Engineer: The target is the VWFC domain of rat intestinal mucin-like protein: CGCVGPDNVPREFGEHFEFDCKDCVCLEGGSGIVCQPKKCARGNLTTCEEDGTYLVVEADPDDKCCNTTSCK

The starting antibody Fv, numbered sequentially along each chain, is: VH: EVQLVQSGAEVKKPGASVKVSCKASGYTFTVYYIHWVRQAPGQGLEWIGYIDPFSGKPTYRRKFQGRVTMTADTSTSTVYMELSSLRSEDTAVYYCARPDYIEFRIVGGVYWGQGTLVTVSS VL: DVQVTQSPSSLSASVGDRVTITCRSSQSLLYSNEVNALSWYLHKPGKAPQLLIYEASNRLSGVPDRFSGSGSGTDFTLTISSLQPEDFATYYCQQSYTVRETFGQGTKVEIK

Computed backbone of the complex, before any changes:
Amino acid sequence: CGCVGPDNVPREFGEHFEFDCKDCVCLEGGSGIVCQPKKCARGNLTTCEEDGTYLVVEADPDDKCCNTTSCK
Amino acid sequence: EVQLVQSGAEVKKPGASVKVSCKASGYTFTVYYIHWVRQAPGQGLEWIGYIDPFSGKPTYRRKFQGRVTMTADTSTSTVYMELSSLRSEDTAVYYCARPDYIEFRIVGGVYWGQGTLVTVSS
Amino acid sequence: DVQVTQSPSSLSASVGDRVTITCRSSQSLLYSNEVNALSWYLHKPGKAPQLLIYEASNRLSGVPDRFSGSGSGTDFTLTISSLQPEDFATYYCQQSYTVRETFGQGTKVEIK
Repeated sequence: CGCVGPDNVPREFGEHFEFDCKDCVCLEGGSGIVCQPKKCARGNLTTCEEDGTYLVVEADPDDKCCNTTSCK
Repeated sequence: EVQLVQSGAEVKKPGASVKVSCKASGYTFTVYYIHWVRQAPGQGLEWIGYIDPFSGKPTYRRKFQGRVTMTADTSTSTVYMELSSLRSEDTAVYYCARPDYIEFRIVGGVYWGQGTLVTVSS
Repeated sequence: DVQVTQSPSSLSASVGDRVTITCRSSQSLLYSNEVNALSWYLHKPGKAPQLLIYEASNRLSGVPDRFSGSGSGTDFTLTISSLQPEDFATYYCQQSYTVRETFGQGTKVEIK
């Protein structure tokens, strides 16, 4: 049949889904659901290279699980 | 045993398209993404994209958006990568690759196809 | 895209030498669960690439223990403690932190 995850939604074997900002997959063979931190479309800056700028971290308006980073 | 077997070498003219197949065996086809990677002569490895065979949804490197199409056929356990509007710089060996789940983690690039040489020449 | 840059681009070495290759990312590859999304591959002409190290420091089963990875965040190192004849190849780091993955430009290890 499949997996029932922490969200109580039935999933099929091989189905990938997102839950609680994690990328998850339903595995057969008794392994159940395996999750990893969600991959985002953009990477995160850790420092600003240009003098006189500072790092700004904001939520990604298209995805609440991800941030955008910029130097301002 | 996990195997990825690719279609044979292709020779194409500029402006044509090529469709490379990758037939999977030895595992449940829909569970694992399939990635495509190429290497042009004298160049490094270049990631092209991947496809989720369960949903059929692909993700492409931005450079290839609009020229590449990846599809999956669950009835034959085969993934296809089609590259259109070929240029001489698309001459390369193309590989499909599958990740593995190791200790409940996704580890990329564990199993590889044998490679498919695509030659684009006038 | 997240860029990863290797150094050096090539090197010459003898069997038995200690070899160090670095990989620097334009952005951090460290996830919130303290895992670095950085892998190392070996590639020889005519063969498929071979995964050596995943998550910056984890050796894939079957990879000899002379290969080791270290580093976190933006700076990573692959070390071959005693180079063997079969180790002459091109080595690539790869980031998988973002959806669109990226390989480094490669480091060719040649016999001196």

Analyst: All the structures and binding effects discussed here are computed, and none is measured.

Engineer: What happens with VH p.Thr30Lys/p.Phe104Gly/p.Ile106Glu together with VL p.Ser32Gly?

Analyst: Predicted affinity increases, making this the best design so far. VH Lys30 forms a salt bridge with target Glu12, where threonine only grazed the surface. VH Gly104 gives up phenylalanine's packing against target Val34, and VH Glu106 trades packing against target Gln36 for a backbone hydrogen bond to it. VL Gly32 loses a faint contact with target Pro37. The swaps arrive together, so none can take the credit alone.

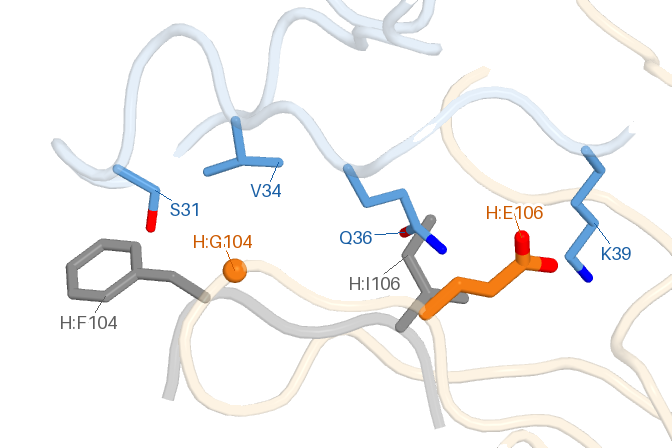
VH p.Phe104Gly/p.Ile106Glu beside target Ser31, Val34, Gln36 and Lys39, with old side chains gray, new ones orange and target residues blue. Here and below, any dashes link polar atoms that lie close in one sampled model; the text goes by what most predictions agree on, which may be fewer bonds.

Engineer: Building on that, what does VL p.Tyr31Met do?

Analyst: It is predicted to stabilize the complex slightly, and it carries forward. Tyrosine lay against target Pro37 and Lys39 and hydrogen-bonded to the backbone from Pro37 to Lys39. Methionine keeps only the Pro37 packing, while VL Asn33 settles against that proline and VL Thr98 against target Arg42. A flexible, nonpolar side chain may suit the proline ring well enough to make those hydrogen bonds dispensable.

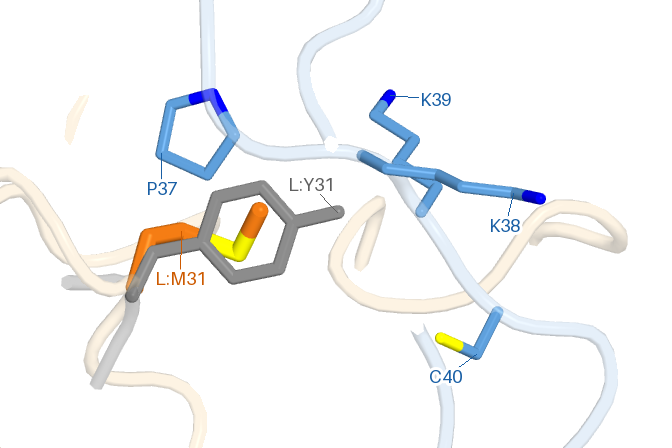
VL p.Tyr31Met with target Pro37, Lys38, Lys39 and Cys40.

Engineer: And VH p.Val31Asn?

Analyst: That design is expected to be a weaker binder, so valine stays. Valine nestles against target Phe13, Gly14 and Glu28. Asparagine instead hydrogen-bonds to the Gly14 backbone and leans on target Leu27, and the VH Lys30 salt bridge disappears. The polar amide apparently fails to repay the lost packing.

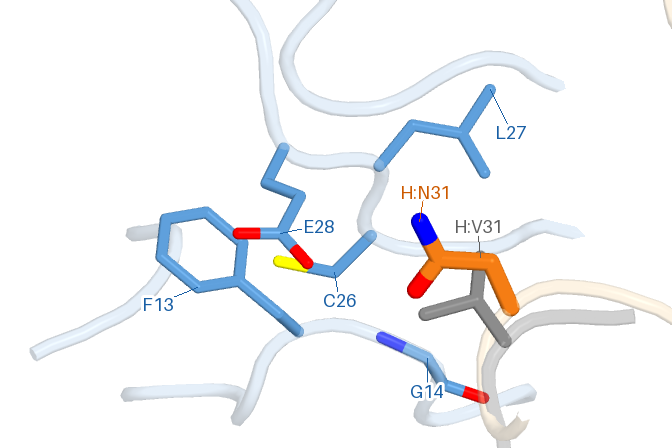
VH p.Val31Asn among target Phe13, Gly14, Leu27 and Glu28.

Engineer: How does VH p.Tyr33Leu fare?

Analyst: Predicted affinity is about the same, and tyrosine is retained. Its ring rests against target His16, which leucine scarcely reaches, and VH Tyr101 also loses its hydrogen bond to that histidine. The aromatic contact from VH position 33 seems to contribute little.

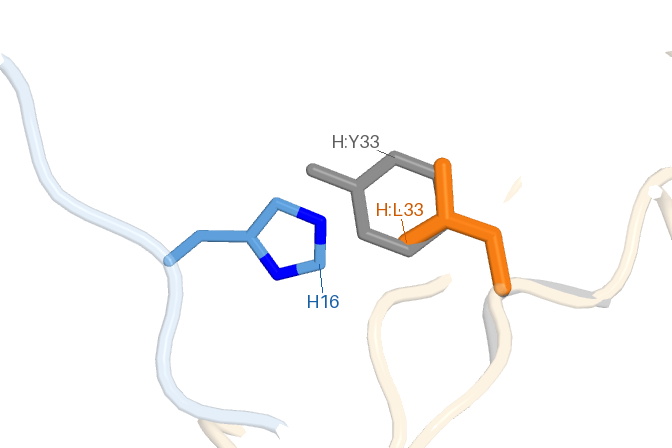
VH p.Tyr33Leu next to target His16.

Engineer: What about VH p.Thr28Ile?

Analyst: The swap is predicted to destabilize the complex and is dropped. Threonine both touches target Glu28 and hydrogen-bonds to it. Isoleucine keeps the contact but has no hydroxyl to offer the carboxylate, and nearby VH Val31 loses some packing. This suggests the position needs a hydrogen-bond donor.

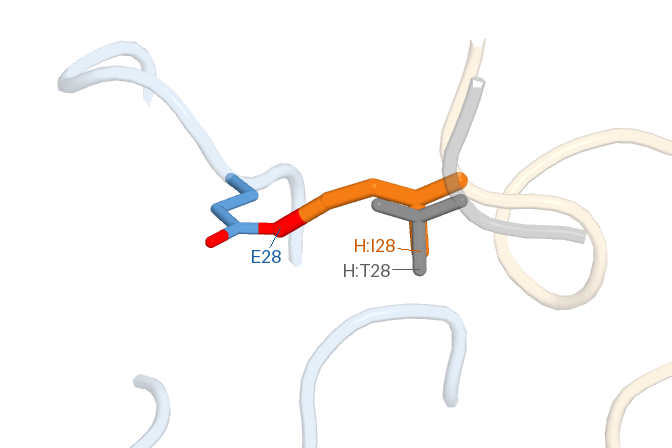
VH p.Thr28Ile beside target Glu28.

Engineer: What comes of VH p.Phe54His?

Analyst: Predicted affinity holds level, so phenylalanine remains. It lies across target Glu12, Gly14 and Glu15. Histidine still covers Gly14 and Glu15 and hydrogen-bonds to Glu12, while VH Lys30 loses its salt bridge to that glutamate. One polar interaction may simply be replacing another.

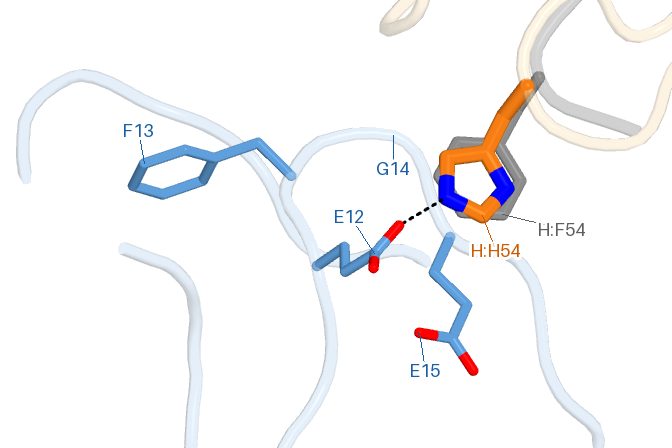
VH p.Phe54His with target Glu12, Phe13, Gly14 and Glu15.

Engineer: On the other chain, what does VL p.Ser96Gln do?

Analyst: The design is expected to be neither a stronger nor a weaker binder, and serine stays. Both residues hydrogen-bond to target Lys39 through their backbone, which probably explains why a longer side chain makes so little difference.

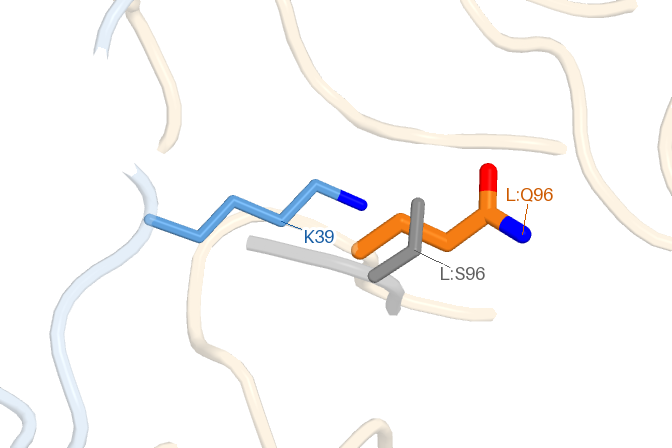
VL p.Ser96Gln near target Lys39.

Engineer: And VH p.Tyr33Lys?

Analyst: There is no appreciable change in predicted affinity, and the swap is set aside. Lysine rests against target His16 as tyrosine did, presumably using its long hydrocarbon stem. The VH Lys30 salt bridge again vanishes without an evident cost.

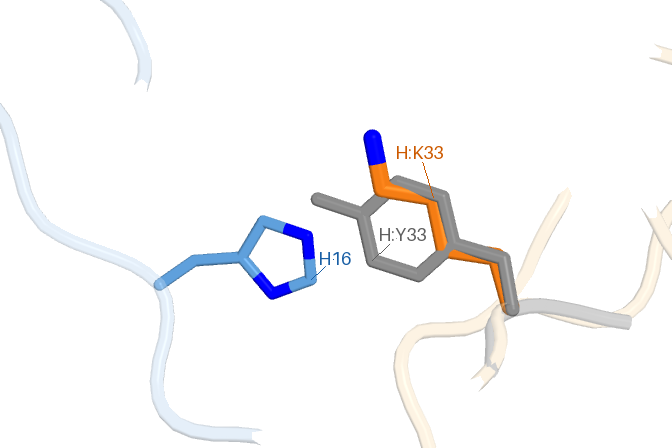
VH p.Tyr33Lys beside target His16.

Engineer: Suppose VH p.Lys30Thr/p.Tyr33Lys is combined with VL p.Gly32Asp/p.Asn33Glu?

Analyst: Predicted affinity decreases, so the best design so far stands. VH Thr30 cannot form the salt bridge to target Glu12, while VH Lys33 maintains contact with target His16. Around target Pro37, VL Asp32 gains packing, but VL Glu33 and VL Met31 lose theirs. Since VH p.Tyr33Lys is neutral alone, the cost likely comes from the other swaps or from the combination.

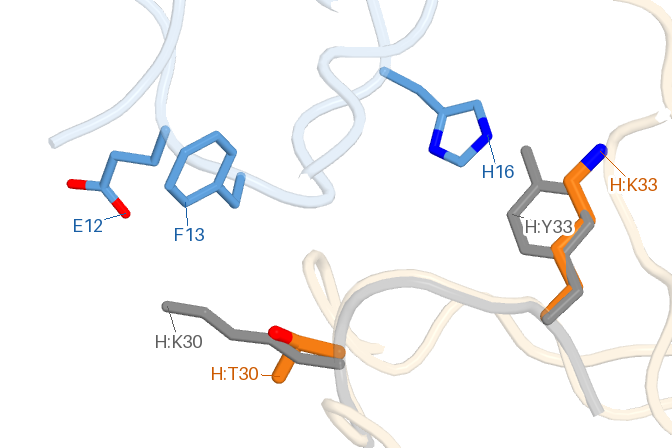
VH p.Lys30Thr/p.Tyr33Lys with target Glu12, Phe13 and His16.

Engineer: What does VH p.Lys30Ser do by itself?

Analyst: It is predicted to destabilize the complex slightly, and lysine is kept. Short, uncharged serine loses the salt bridge to target Glu12 and only brushes target Phe13 and Gly14. Other designs lose that bridge without penalty, however, so the accompanying loss of packing by VH Val31 and VL Val99 may also matter.

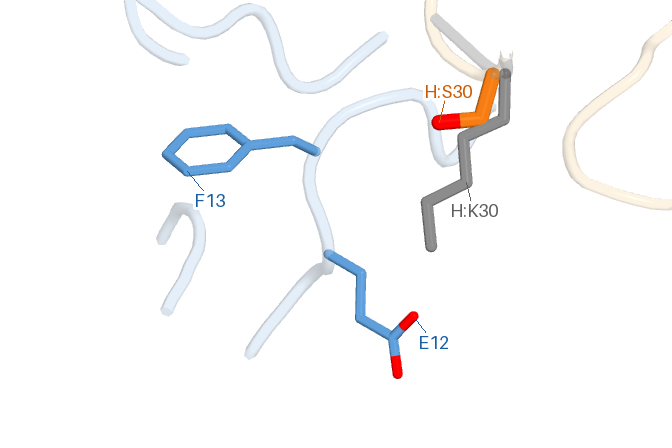
VH p.Lys30Ser near target Glu12 and Phe13.

Engineer: How about VL p.Ser96Glu?

Analyst: Predicted affinity hardly moves, and serine remains. Glutamate might seem a natural partner for target Lys39, but no salt bridge forms between them. It makes the same backbone hydrogen bond as serine, so placing opposite charges near each other does not guarantee that they pair.

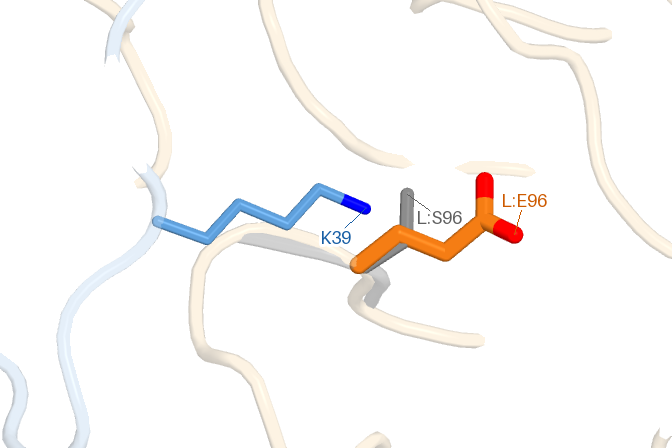
VL p.Ser96Glu beside target Lys39.

Engineer: What is the effect of VH p.Tyr33Pro?

Analyst: A weaker binder is expected, and the swap is discarded. Contact with target His16 is lost, along with the hydrogen bond from VH Tyr101 to it. Leucine gives up nearly as much without harm, so the cause may be proline itself, which restricts the backbone and lacks an amide hydrogen.

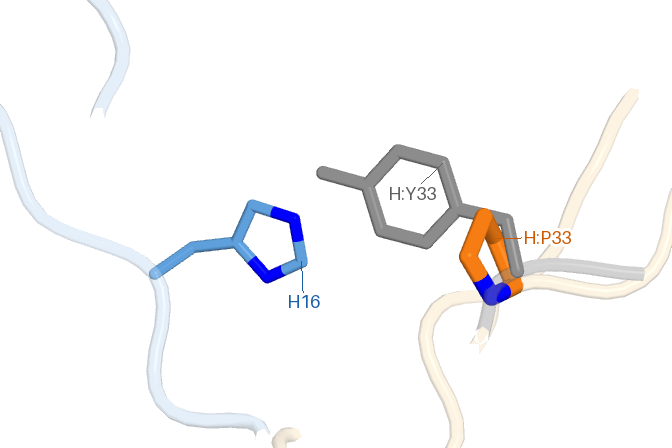
VH p.Tyr33Pro with target His16.

Engineer: What about VH p.Gly109Phe with VL p.Asn33Asp/p.Ser96Asp/p.Arg100Val?

Analyst: The set is predicted to destabilize the complex and is not kept. VL Asp96 retains the backbone hydrogen bond and adds a salt bridge to target Lys39, which also pairs with VH Glu106. But VL Asp33 leaves target Pro37, and VL Val100 loses arginine's glancing contact with target Ala41. VH position 109 has no lasting target contact before or after, though a bulky ring there could disturb the loop. The contacts do not single out a cause.

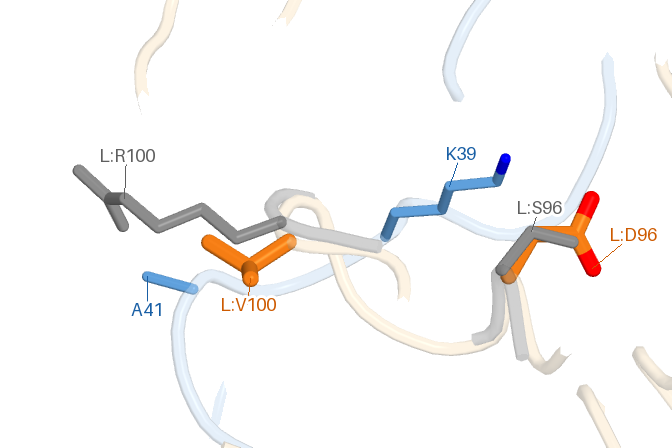
VL p.Ser96Asp/p.Arg100Val with target Lys39 and Ala41.

Engineer: And VH p.Lys30Thr/p.Val31Gly/p.Glu103Tyr with VL p.Asn33Tyr?

Analyst: Predicted affinity decreases, leaving the best design so far unchanged. VH Thr30 forfeits the bridge to target Glu12, and VH Gly31 has no side chain to fill valine's place against target Phe13, Gly14 and Glu28. VH position 103 stays off the target, while VL Tyr33 keeps contact with target Pro37 and reaches Lys22. The losses at VH positions 30 and 31 are plausible causes, given the single swaps there.

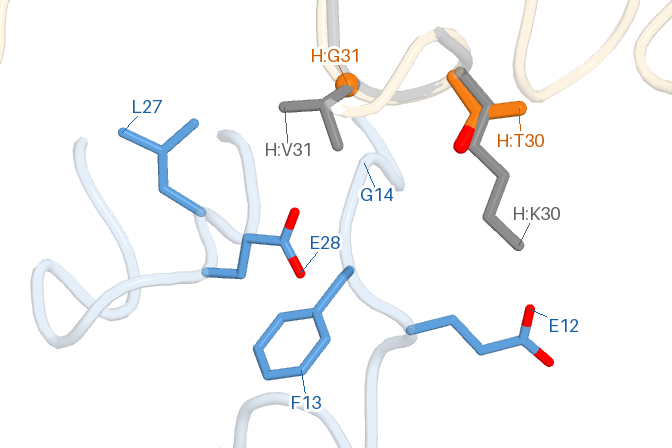
VH p.Lys30Thr/p.Val31Gly among target Glu12, Phe13, Gly14, Leu27 and Glu28.

Engineer: How does VL p.Val35Tyr fare?

Analyst: It is expected to be a slightly stronger binder and becomes the best design so far. Valine made no lasting contact, whereas tyrosine hydrogen-bonds to target Gln36 and lies against Pro37. VL Glu34 also takes over from VL Asn33 against that proline, and VH Arg105 meets target Gln36. The larger side chain seems to span a gap that valine could not.

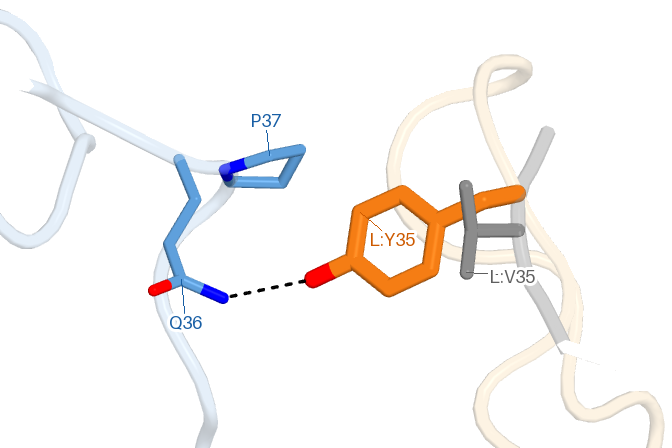
VL p.Val35Tyr beside target Gln36 and Pro37.

Engineer: From there, what does VL p.Gln27Glu do?

Analyst: Predicted affinity is essentially unchanged, so glutamine stays. Both residues lie against target Gly43 and Asn44 and hydrogen-bond to the Asn44 backbone, with glutamate also touching target Leu45. Their similar shape may count for more than charge along this loop.

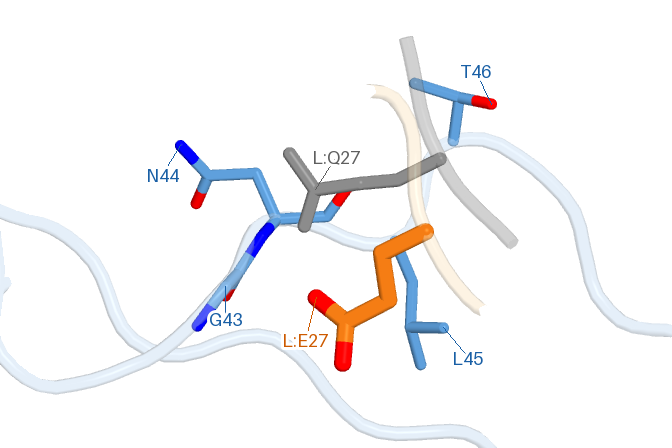
VL p.Gln27Glu with target Gly43, Asn44, Leu45 and Thr46.

Engineer: And VH p.Thr28Asn?

Analyst: It is predicted neither to stabilize nor to destabilize the complex, and threonine is retained. Asparagine preserves both the packing and the hydrogen bond with target Glu28. Set beside isoleucine, this supports the idea that a donor is what matters here.

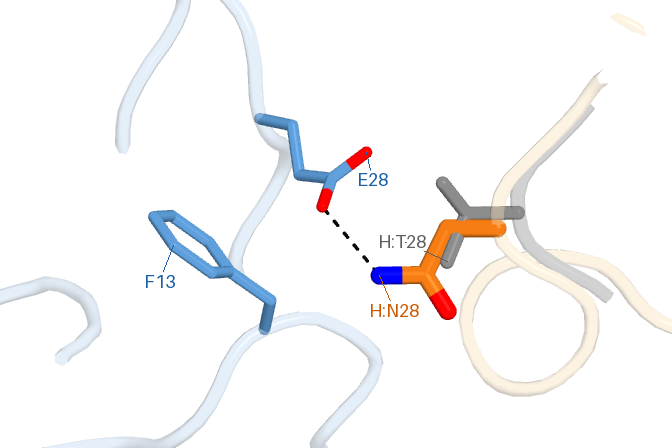
VH p.Thr28Asn near target Phe13 and Glu28.

Engineer: What happens with VH p.Val31Asn/p.Phe54Lys/p.Gly104Tyr plus VL p.Gln27Tyr?

Analyst: Predicted affinity decreases sharply, and the design is dropped. Beforehand, VH Val31 and Phe54 covered the target from Glu12 to Glu15, VH Gly104 skimmed target Val34 and Cys35, and VL Gln27 held target Gly43 and Asn44. Afterward the antibody cannot be placed reliably, so there are no new contacts to interpret. VH p.Val31Asn is unfavorable alone, but its share of this loss is unknown.

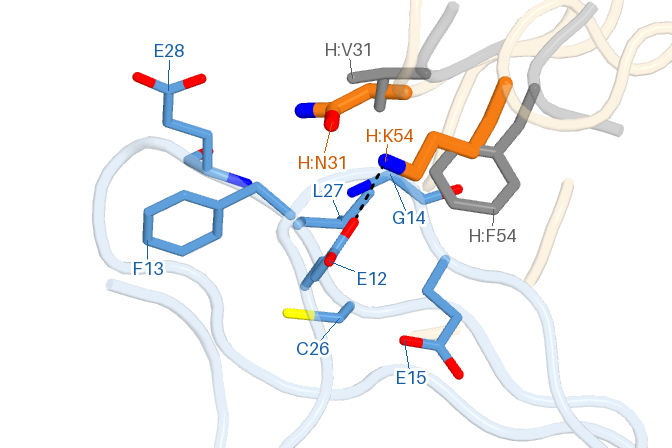
VH p.Val31Asn/p.Phe54Lys with target Glu12 to Glu15 and Cys26 to Glu28.

Engineer: What does VH p.Tyr33Leu do now that VL Tyr35 is present?

Analyst: Predicted affinity again stays about level, and tyrosine remains. Here tyrosine both touches target His16 and hydrogen-bonds to it. Leucine keeps only the packing, which suggests that the hydrogen bond adds little.

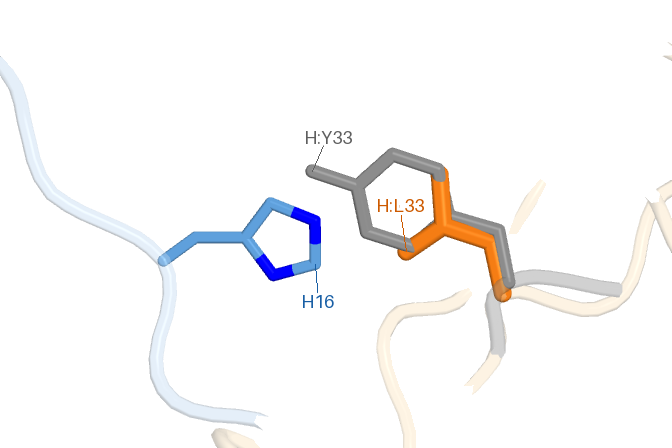
VH p.Tyr33Leu alongside target His16.

Engineer: Which design comes out best overall?

Analyst: The one carrying VH p.Thr30Lys/p.Phe104Gly/p.Ile106Glu and VL p.Tyr31Met/p.Ser32Gly/p.Val35Tyr. It is expected to be a far stronger binder than the start, although confidence in its modelled interface is moderate.

Its sequence is: VH: EVQLVQSGAEVKKPGASVKVSCKASGYTFKVYYIHWVRQAPGQGLEWIGYIDPFSGKPTYRRKFQGRVTMTADTSTSTVYMELSSLRSEDTAVYYCARPDYIEGREVGGVYWGQGTLVTVSS VL: DVQVTQSPSSLSASVGDRVTITCRSSQSLLMGNEYNALSWYLHKPGKAPQLLIYEASNRLSGVPDRFSGSGSGTDFTLTISSLQPEDFATYYCQQSYTVRETFGQGTKVEIK

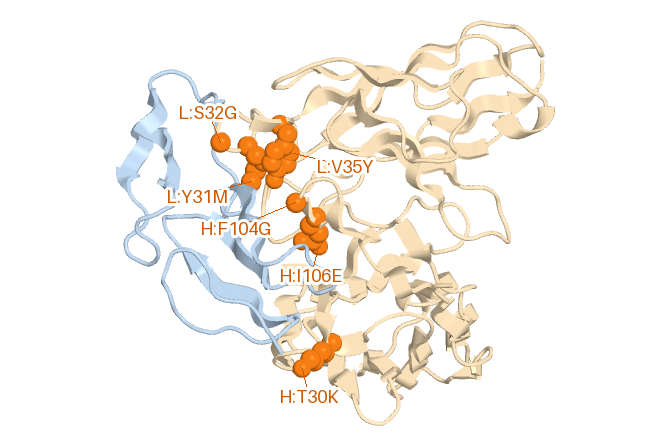
The whole final complex, with the target pale blue, the binder pale orange and side chains that differ from the start as orange spheres.

Engineer: So what does this target want from a binder?

Analyst: On VH, the predictions favor a hydrogen-bond donor, threonine or asparagine, at position 28 facing target Glu28. They favor compact, nonpolar valine at 31 against target Phe13 and Gly14, and a ring, phenylalanine or histidine, at 54 over target Gly14 and Glu15. Lysine has a slight edge over serine at VH position 30, though its salt bridge comes and goes and is absent from the final interface. VH position 33, beside target His16, accepts tyrosine, leucine or lysine.

On VL, they favor packing around target Pro37, with methionine at 31 and a tyrosine at 35 that also hydrogen-bonds to target Gln36. VL position 27 takes glutamine or glutamate, and VL position 96, which binds through its backbone, takes serine, glutamine or glutamate. The modelled interface also includes VH Tyr101 against target His16, Val25 and Leu27, VL Val99 pairing backbones with target Cys40, and salt bridges from VL Glu34 and Glu101 to target Lys22 and Lys39 respectively, though no swap tests these.

The predictions argue against isoleucine at VH position 28, asparagine at VH position 31 and proline at VH position 33. They also caution against judging a design by its salt bridges, since one that gains them at target Lys39 still has lower predicted affinity.